Reading a tyrosine loop: how a small binder meets an OB-fold protein

A tyrosine in a loop, with a proline just before it and a histidine just after, is the most distinctive feature of this binding site. It is large, flat and aromatic, with a polar hydroxyl at its tip, so a partner can cover its face or hydrogen bond near it. Around it lie more aromatic residues, several strands lined with valine and isoleucine, and a few charged side chains.

The target is the ChsH2 C-terminal OB-fold domain-containing protein, from Bacteria. The binder is a 65-residue minibinder. Every verdict on binding below comes from a computed prediction of the interface, and the structures are modelled too; nothing here is measured.

Target sequence: MSEKDPQTTPQPPSRVVSVEDQPFWDALDAGTFMLARCTCGASYARSQACLRCGANAQALTWGPASGRGTVRTFIVFDKPYHPYFKERLPYVVAVVALEEGPEITTNVIDTDVANVKIGMPVRIIIRKRGEHAIHQASARV

Starting binder sequence: QSIYEEIPELALLILRALSKKEGPEKVEKYIEELKKLIKKAKGSGSVRIRIFFGDKEYKFESSDN

The predicted pose of the binder on its target:
Amino acid sequence: MSEKDPQTTPQPPSRVVSVEDQPFWDALDAGTFMLARCTCGASYARSQACLRCGANAQALTWGPASGRGTVRTFIVFDKPYHPYFKERLPYVVAVVALEEGPEITTNVIDTDVANVKIGMPVRIIIRKRGEHAIHQASARV
Amino acid sequence: QSIYEEIPELALLILRALSKKEGPEKVEKYIEELKKLIKKAKGSGSVRIRIFFGDKEYKFESSDN
Repeated sequence: MSEKDPQTTPQPPSRVVSVEDQPFWDALDAGTFMLARCTCGASYARSQACLRCGANAQALTWGPASGRGTVRTFIVFDKPYHPYFKERLPYVVAVVALEEGPEITTNVIDTDVANVKIGMPVRIIIRKRGEHAIHQASARV
Repeated sequence: QSIYEEIPELALLILRALSKKEGPEKVEKYIEELKKLIKKAKGSGSVRIRIFFGDKEYKFESSDN
């Protein structure tokens, strides 16, 4: 518990923007979901060195991603542990395995919670929350 | 940090540990910590959290359920 730095109460993805990830967030605000891609073919959800070939993080390029993925694991919350979720009970947080390889953690939306299943297809969509976009996993594939 | 912040954070740690297929001892430790936190959440009413991995379901409920 002490290893975490909870700057905010739980919400759909908070934005902690590093310099290396700025292109991702700028593109998200402009309506595009991107991954960092290595020339060897590996993709990553954040700026990092390539684990497959050892290229430095700076050698990876950001590019548009399909947004397609499947639910790997998920949690159903039946209480609103943050006011944002008062209108969304019960709500789901899932690890989504993207078709390009990376995993991301976000909400599953656009379905009854009872229909969420391991292996279920989802599509990443982008939604505005004030000045900033967030990304969530929609069951409307 | 409050118990209301700790519960979802620990539930997410369990979720990530399951996704990365970390050893069963680590997952069991987080599960026991979560059960303790739910017991301490006096005055929050019922708690219900369900975590799904493979064909398994881990259910955490207050005494009301």

The tyrosine is Tyr81 of the target. In the starting model, the binder uses two surfaces. Its first helix lays Ile7 and Pro8 against Tyr81, Ala11 against Phe77, and Leu12, Leu15 and Ser19 along the target's strands. Its first strand, residues 48 to 53, runs beside the target's Thr73 to Asp78 and pairs with it through backbone hydrogen bonds. The second helix sits away from the target. Each candidate below is compared with the reference, meaning the best design so far.

The first candidate carries L37E. Leu37 is in the binder's second helix and has no steady contact with the target. Bottom line on L37E: poorer predicted binding. The reference stays as it is. The model of this candidate is too uncertain for its contacts to be read. Since Leu37 does little at the interface, a likely reason is that a charged side chain suits the binder's own packing less well than a greasy one.

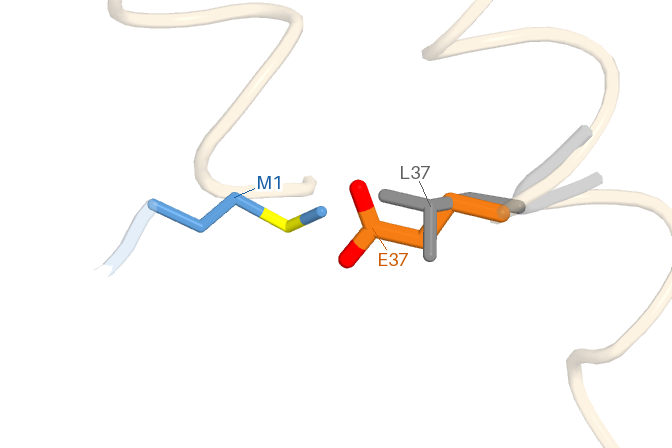
L37E laid onto the earlier design's pose, with the old side chain in gray, the new one in orange and the target's Met1 in blue. Only one of the repeated predictions is pictured each time, with dashes for its possible hydrogen bonds; the text goes by what most predictions agree on, which may be fewer bonds.

The next candidate carries L15Y. Leu15, in the middle of the first helix, is buried against the target's Thr73, Phe74, Ile75, Ala94 and Val95. With the L15Y mutant, target binding is predicted to be greatly diminished, and the reference is kept. No reliable placement of Tyr15 emerges, so its contacts can't be described. The probable problem is size: a tyrosine is bulkier than a leucine and brings a polar hydroxyl into a mostly greasy area.

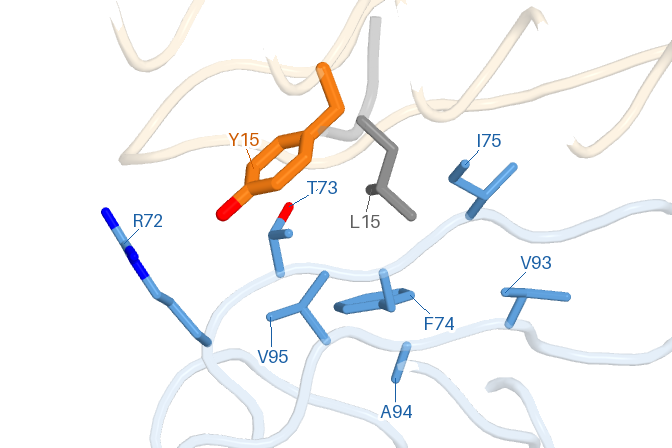
L15Y beside the target's Thr73, Phe74, Ile75 and Val95.

Two mutations come together in S19W+F52T. Ser19, near the end of the first helix, touches the target's Val95 and hydrogen bonds to Glu103. Phe52, in the first strand, pairs with Phe74 through the backbone and covers Phe74 and Val76. As long as S19W+F52T is included, the binder is expected to underperform the reference by a wide margin, so the pair is dropped. The model is again too unsure to show new contacts. One change adds much bulk and the other removes an aromatic ring; either could be to blame, and this candidate can't separate them.

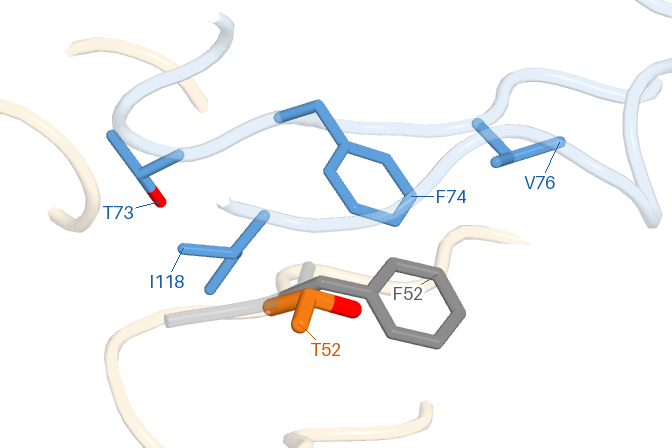
F52T beside the target's Thr73, Phe74, Val76 and Ile118.

L37I returns to the second helix, where Leu37 has no steady contact with the target. Following L37I, the target is predicted to be bound about as well as by the reference, which stays in place. Ile37 makes no steady contact either. Read with L37E, this suggests that the position asks for a greasy side chain and is not particular about its shape.

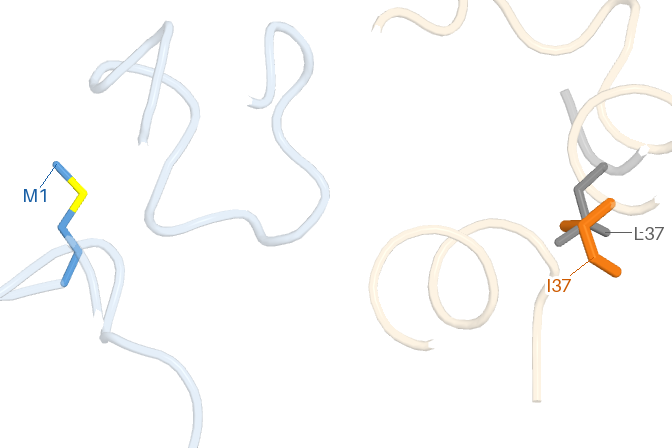
L37I, with the target's Met1 drawn nearby.

S19A takes one half of the earlier pair's ground and tries something small there. Ser19 rests against the target's Val95 and hydrogen bonds to Glu103. The S19A mutation is predicted to boost affinity for the target, and this candidate becomes the reference. Ala19 keeps the contact with Val95 and gives up the hydrogen bond. A plausible reading is that a small, nonpolar side chain suits the neighborhood of Val95 better than a polar one, even at the price of that bond.

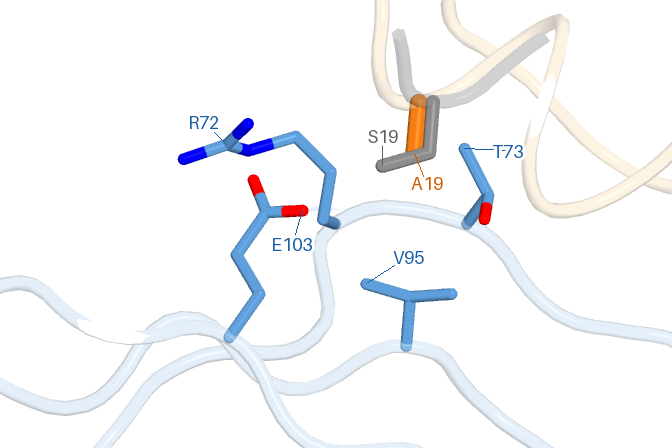
S19A beside the target's Arg72, Thr73, Val95 and Glu103.

P8R+R48Y changes both binding surfaces. Pro8, in the first helix, lies against the target's Phe77 and Tyr81. Arg48, at the start of the first strand, touches Asp78, pairs with its backbone and forms a salt bridge with it. The effect of P8R+R48Y on predicted binding, judged against the reference, is an improvement, and both mutations are carried forward. Arg8 still covers Phe77 and Tyr81, and adds Phe85 and a hydrogen bond to Tyr91. Tyr48 loses the salt bridge but still touches Asp78, and its backbone hydrogen bonds to Tyr81. Nearby, the binder's Glu5 now pairs with Tyr81 through the backbone and rests against His82. The longer reach of arginine probably helps, though the two mutations share the credit here.

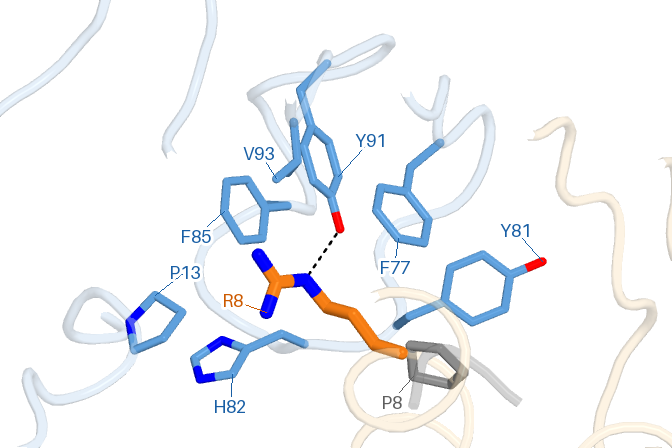
P8R beside the target's Phe77, Tyr81, Phe85 and Tyr91.

A11V makes a small residue slightly larger. Ala11 sits in the first helix, facing the target's Phe77. Bottom line on A11V: much poorer predicted binding. The reference is unchanged. The modelled position of Val11 is not dependable enough to read. Valine is just as greasy as alanine, so the likelier objection is its extra bulk where the helix meets Phe77.

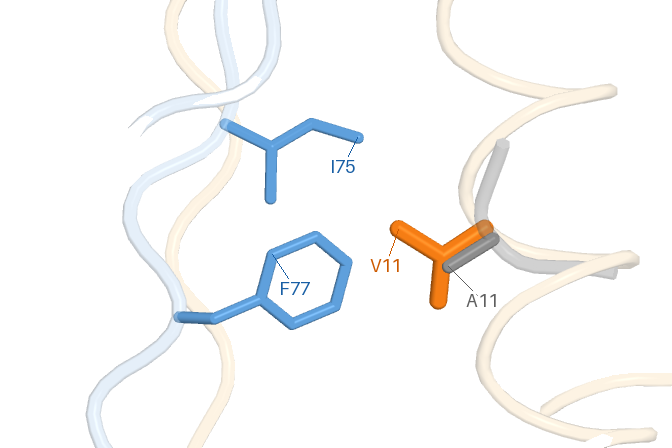
A11V beside the target's Ile75 and Phe77.

Y4F+R16E alters two points on the first helix. Tyr4 lies against the target's Tyr81, while Arg16 only grazes Val95 and Thr105. With the Y4F+R16E mutant, target binding is predicted to be enhanced, so both changes join the reference. Phe4 keeps its place against Tyr81, and Glu16 gains a hydrogen bond to Thr105. Ile49 of the binder loses its contact with Ile75. The new polar partnership with Thr105 may help, but the two mutations are not separated, so neither can claim the gain.

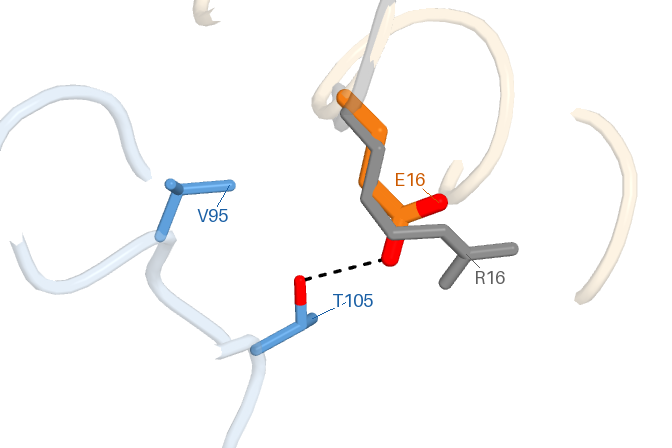
R16E beside the target's Val95 and Thr105.

L15A revisits the middle of the first helix, this time going smaller. Leu15 touches the target's Thr73, Phe74, Ile75, Val93, Ala94 and Val95, one of the broadest sets of contacts in the interface. As long as L15A is included, the binder is expected to outperform the reference, and it becomes the new one. Ala15 touches only Ile75, but its backbone now hydrogen bonds to Thr73, and Glu5 gains a hydrogen bond to His82. The count of greasy contacts falls, so it can't explain the result. The smaller side chain may let the helix backbone come close enough to the strand to bond with it.

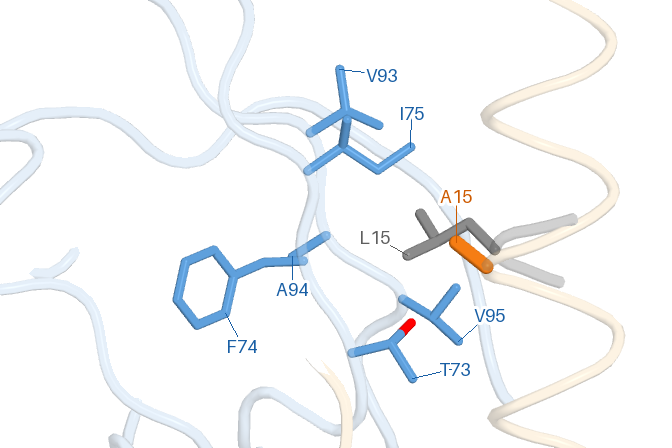
L15A beside the target's Thr73, Phe74, Ile75 and Val95.

R8E+Y48R puts an acid at position 8 and restores the original arginine at 48. Arg8 covers the target's Phe77, Tyr81 and Phe85 and hydrogen bonds to Tyr91; Tyr48 touches Asp78 and bonds to Tyr81 through its backbone. Following R8E+Y48R, the target is predicted to be bound worse than by the reference, which is retained. Glu8 keeps Phe77 and the bond to Tyr91 but loses Tyr81 and Phe85. Arg48 regains its salt bridge with Asp78, yet Glu5 loses its contacts with Tyr81 and His82. Glutamate is shorter than arginine and probably covers less of the aromatic patch, although the swap at 48 may contribute too.

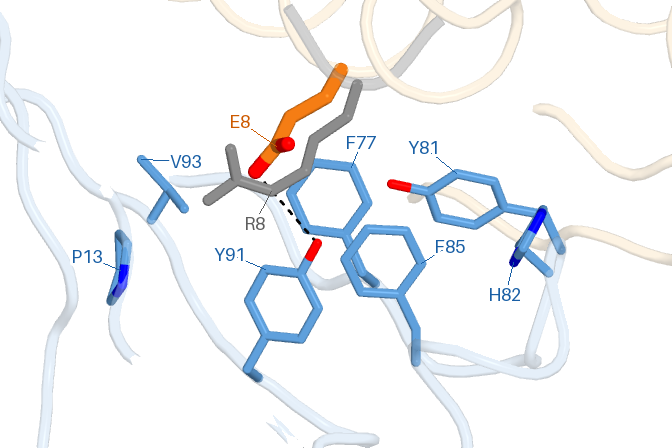
R8E beside the target's Phe77, Tyr81, Phe85 and Tyr91.

E32K reverses a charge on the second helix, where Glu32 has no steady contact with the target. The E32K mutation is predicted to spare affinity for the target, and the reference does not move. Lys32 makes no steady contact either. Glu5 loses its hydrogen bond to His82, but with no visible cost. Distance from the target is the simplest explanation for so little effect.

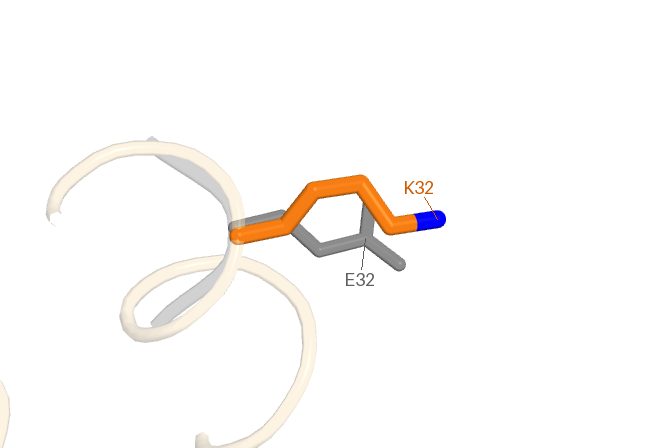
E32K on the binder's second helix, with no target residue close enough to be drawn.

E22A removes a charge from the loop after the first helix. Glu22 has no steady contact with the target. The effect of E22A on predicted binding, judged against the reference, is neutral, and the reference remains. Ala22 is equally detached, and the bond from Glu5 to His82 disappears here as well. That bond now looks like one the design can do without.

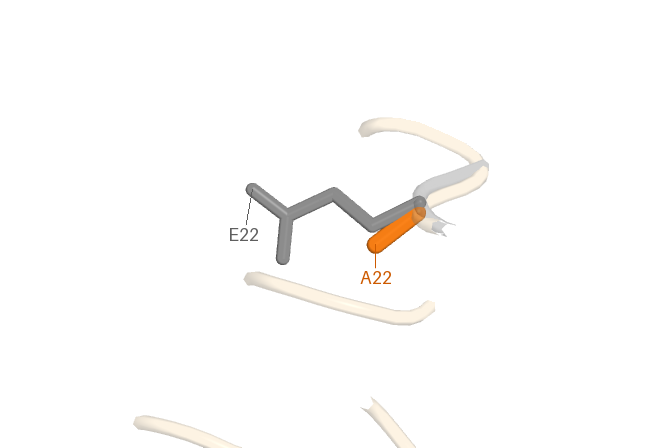
E22A in the binder's loop, with no target residue close enough to be drawn.

F4I tests the aromatic ring at the start of the first helix. Phe4 lies against the target's Tyr81. Bottom line on F4I: poorer predicted binding. The reference holds. Ile4 still touches Tyr81, but Glu5 beside it loses its hydrogen bonds to both Tyr81 and His82. A flat ring is probably a better match for the tyrosine than a branched aliphatic chain.

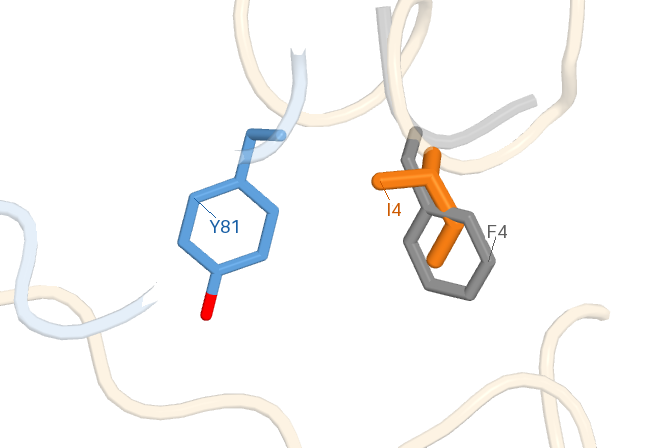
F4I beside the target's Tyr81.

L18Y enlarges a residue at the edge of the interface. Leu18, in the first helix, has only a marginal contact with the target's Thr73. With the L18Y mutant, target binding is predicted to be greatly diminished, and the reference is kept. Tyr18 makes a firmer contact with Thr73, and Tyr48 gains a backbone pairing with Asp78. Glu5, however, loses every contact it had with Tyr81 and His82. The added bulk may disturb how the helix sits, so a gain at one residue is paid for at another.

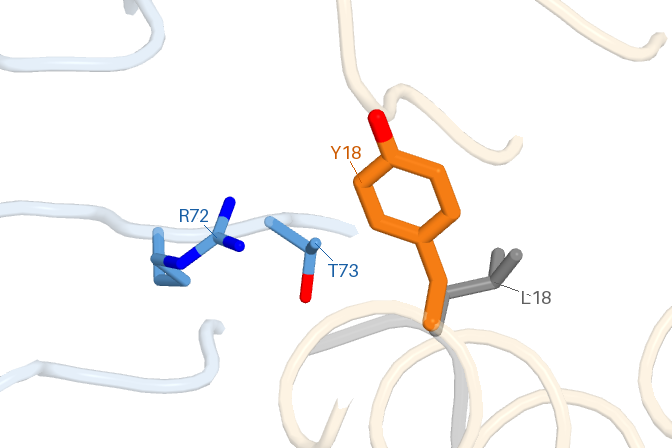
L18Y beside the target's Arg72 and Thr73.

F53M replaces a ring with a flexible chain. Phe53, in the first strand, lies against the target's Thr73. As long as F53M is included, the binder is expected to fall far short of the reference, so it is set aside. Met53 touches both Arg72 and Thr73, so its own contacts don't account for the drop. The losses are elsewhere: Arg8 lets go of Tyr91, Leu12 of Phe77 and Ala19 of Arg72. Why a change at 53 should reach that far is not clear from the model.

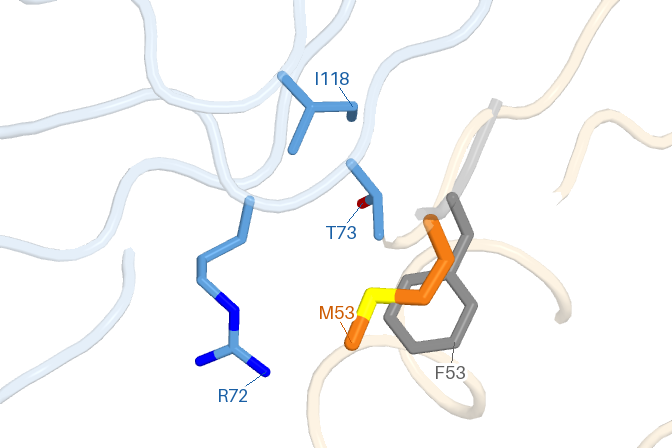
F53M beside the target's Arg72, Thr73 and Ile118.

R8I tests position 8 alone. Arg8 covers the target's Phe77, Tyr81 and Phe85 and hydrogen bonds to Tyr91. Following R8I, the target is predicted to be bound far worse than by the reference, which stays. Ile8 keeps only Phe77. Tyr48 gains a backbone pairing with Asp78, while Glu5 loses Tyr81 and His82. Isoleucine is greasy but short and uncharged, so it probably can't span the aromatic patch or satisfy Tyr91.

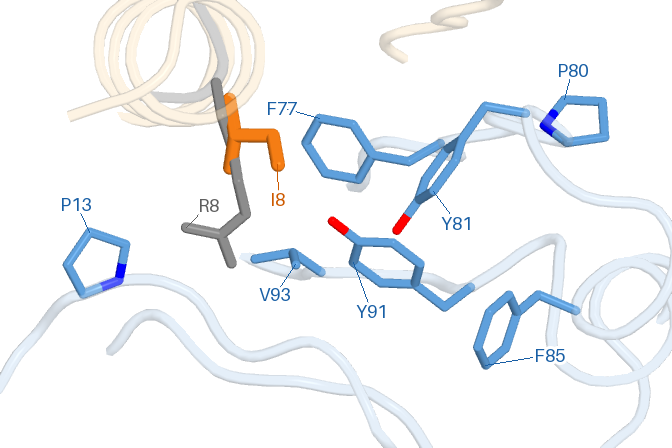
R8I beside the target's Phe77, Tyr81, Phe85 and Tyr91.

R50F moves to the middle of the binder's strand. Arg50 pairs with the target's Val76 through the backbone, rests against it, and forms a salt bridge with Asp78. The R50F mutation is predicted to severely compromise affinity for the target, and the reference stands. Phe50 keeps only the backbone pairing. Glu5 loses its hydrogen bonds to Tyr81 and His82, and Arg8 loses Phe85. The missing positive charge opposite Asp78 is the likeliest cause.

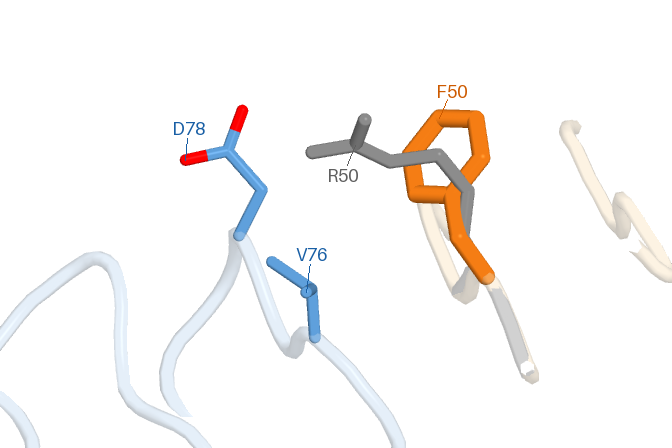
R50F beside the target's Val76 and Asp78.

A15V+E16L makes neighboring changes on the first helix. Ala15 touches the target's Ile75 and bonds to Thr73 through its backbone; Glu16 hydrogen bonds to Thr105. The effect of A15V+E16L on predicted binding, judged against the reference, is a large reduction, and neither mutation is kept. Val15 still meets Ile75 but loses the bond to Thr73, and Leu16 only skims Val95 and Thr105. Extra bulk at 15 and lost polarity at 16 are both reasonable suspects, and the pair doesn't tell them apart.

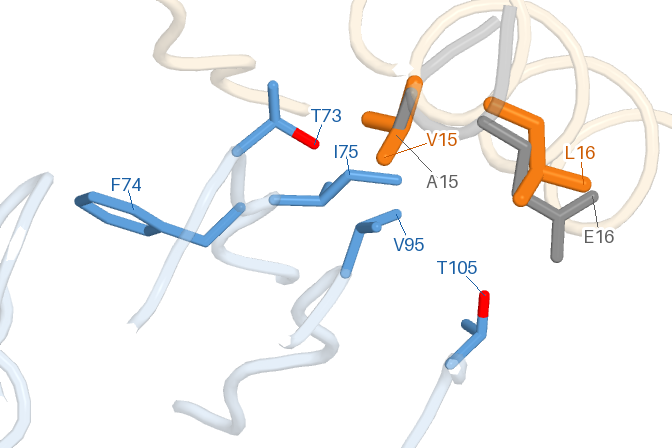
A15V+E16L beside the target's Thr73, Ile75, Val95 and Thr105.

R50I+F52K alters two strand residues that both face the target. Arg50 pairs with and touches Val76 and bridges to Asp78; Phe52 pairs with Phe74 and covers Phe74 and Val76. Bottom line on R50I+F52K: much poorer predicted binding. The reference is left as it was. Both backbone pairings survive, but Ile50 loses the salt bridge and its side-chain contact with Val76, and Lys52 keeps Phe74 while losing Val76. The lost charge at 50 fits with R50F, though the part played by F52K stays unknown.

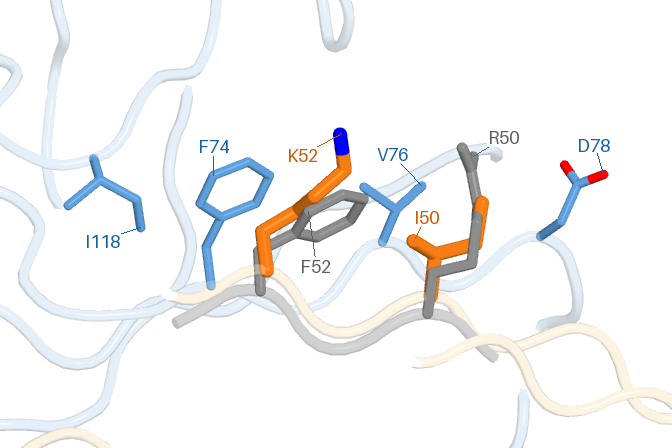
R50I+F52K beside the target's Phe74, Val76, Asp78 and Ile118.

The best design overall is therefore the reference that emerged with L15A. It differs from the start by Y4F, P8R, L15A, R16E, S19A and R48Y, and it is predicted to bind far better than the starting design.

Best binder sequence: QSIFEEIRELALLIAEALAKKEGPEKVEKYIEELKKLIKKAKGSGSVYIRIFFGDKEYKFESSDN

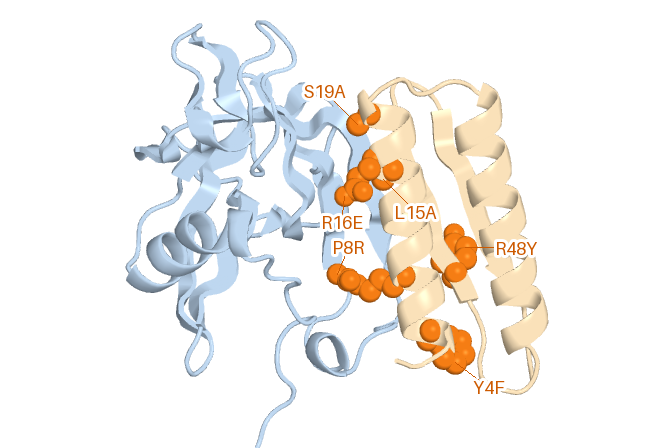
The whole modelled complex, with the target in pale blue, the binder in pale orange and the side chains that differ from the start as orange spheres.

What does this target want from a binder? The predictions favor a first helix that is slim where it crosses the strands and long-reaching where it meets the aromatic patch. Positions 11, 15 and 19 go best with alanine. Valine at 11 and tyrosine at 15 are both predicted to be costly, and leucine at 15 is beaten by alanine. Valine at 15 and tryptophan at 19 also appear in poor candidates, but each has a companion mutation. At 18, leucine is favored over the larger tyrosine.

Around Tyr81, an aromatic residue at position 4 is favored over isoleucine; whether phenylalanine beats tyrosine there is untested on its own. Position 8 wants arginine, which can cover Phe77, Tyr81 and Phe85 and also bond to Tyr91. Isoleucine alone is much worse there, and glutamate is worse in company with Y48R. Tyrosine at 48 travels with the better designs, but its own share is unproven. So is that of glutamate at 16, which offers Thr105 a polar partner.

On the strand, position 50 wants a positive charge facing Asp78, since keeping the backbone pairing alone does not rescue either replacement. Phenylalanine is favored over methionine at 53, and is the safer choice at 52, where both replacements were tried only alongside other changes. Away from the target, position 37 should stay greasy, while 22 and 32 tolerate change.

The things to avoid are bulk along the helix, loss of the arginines at 8 and 50, and trust in contact totals: some candidates gain a contact and still fall behind, and L15A gives up several and moves ahead.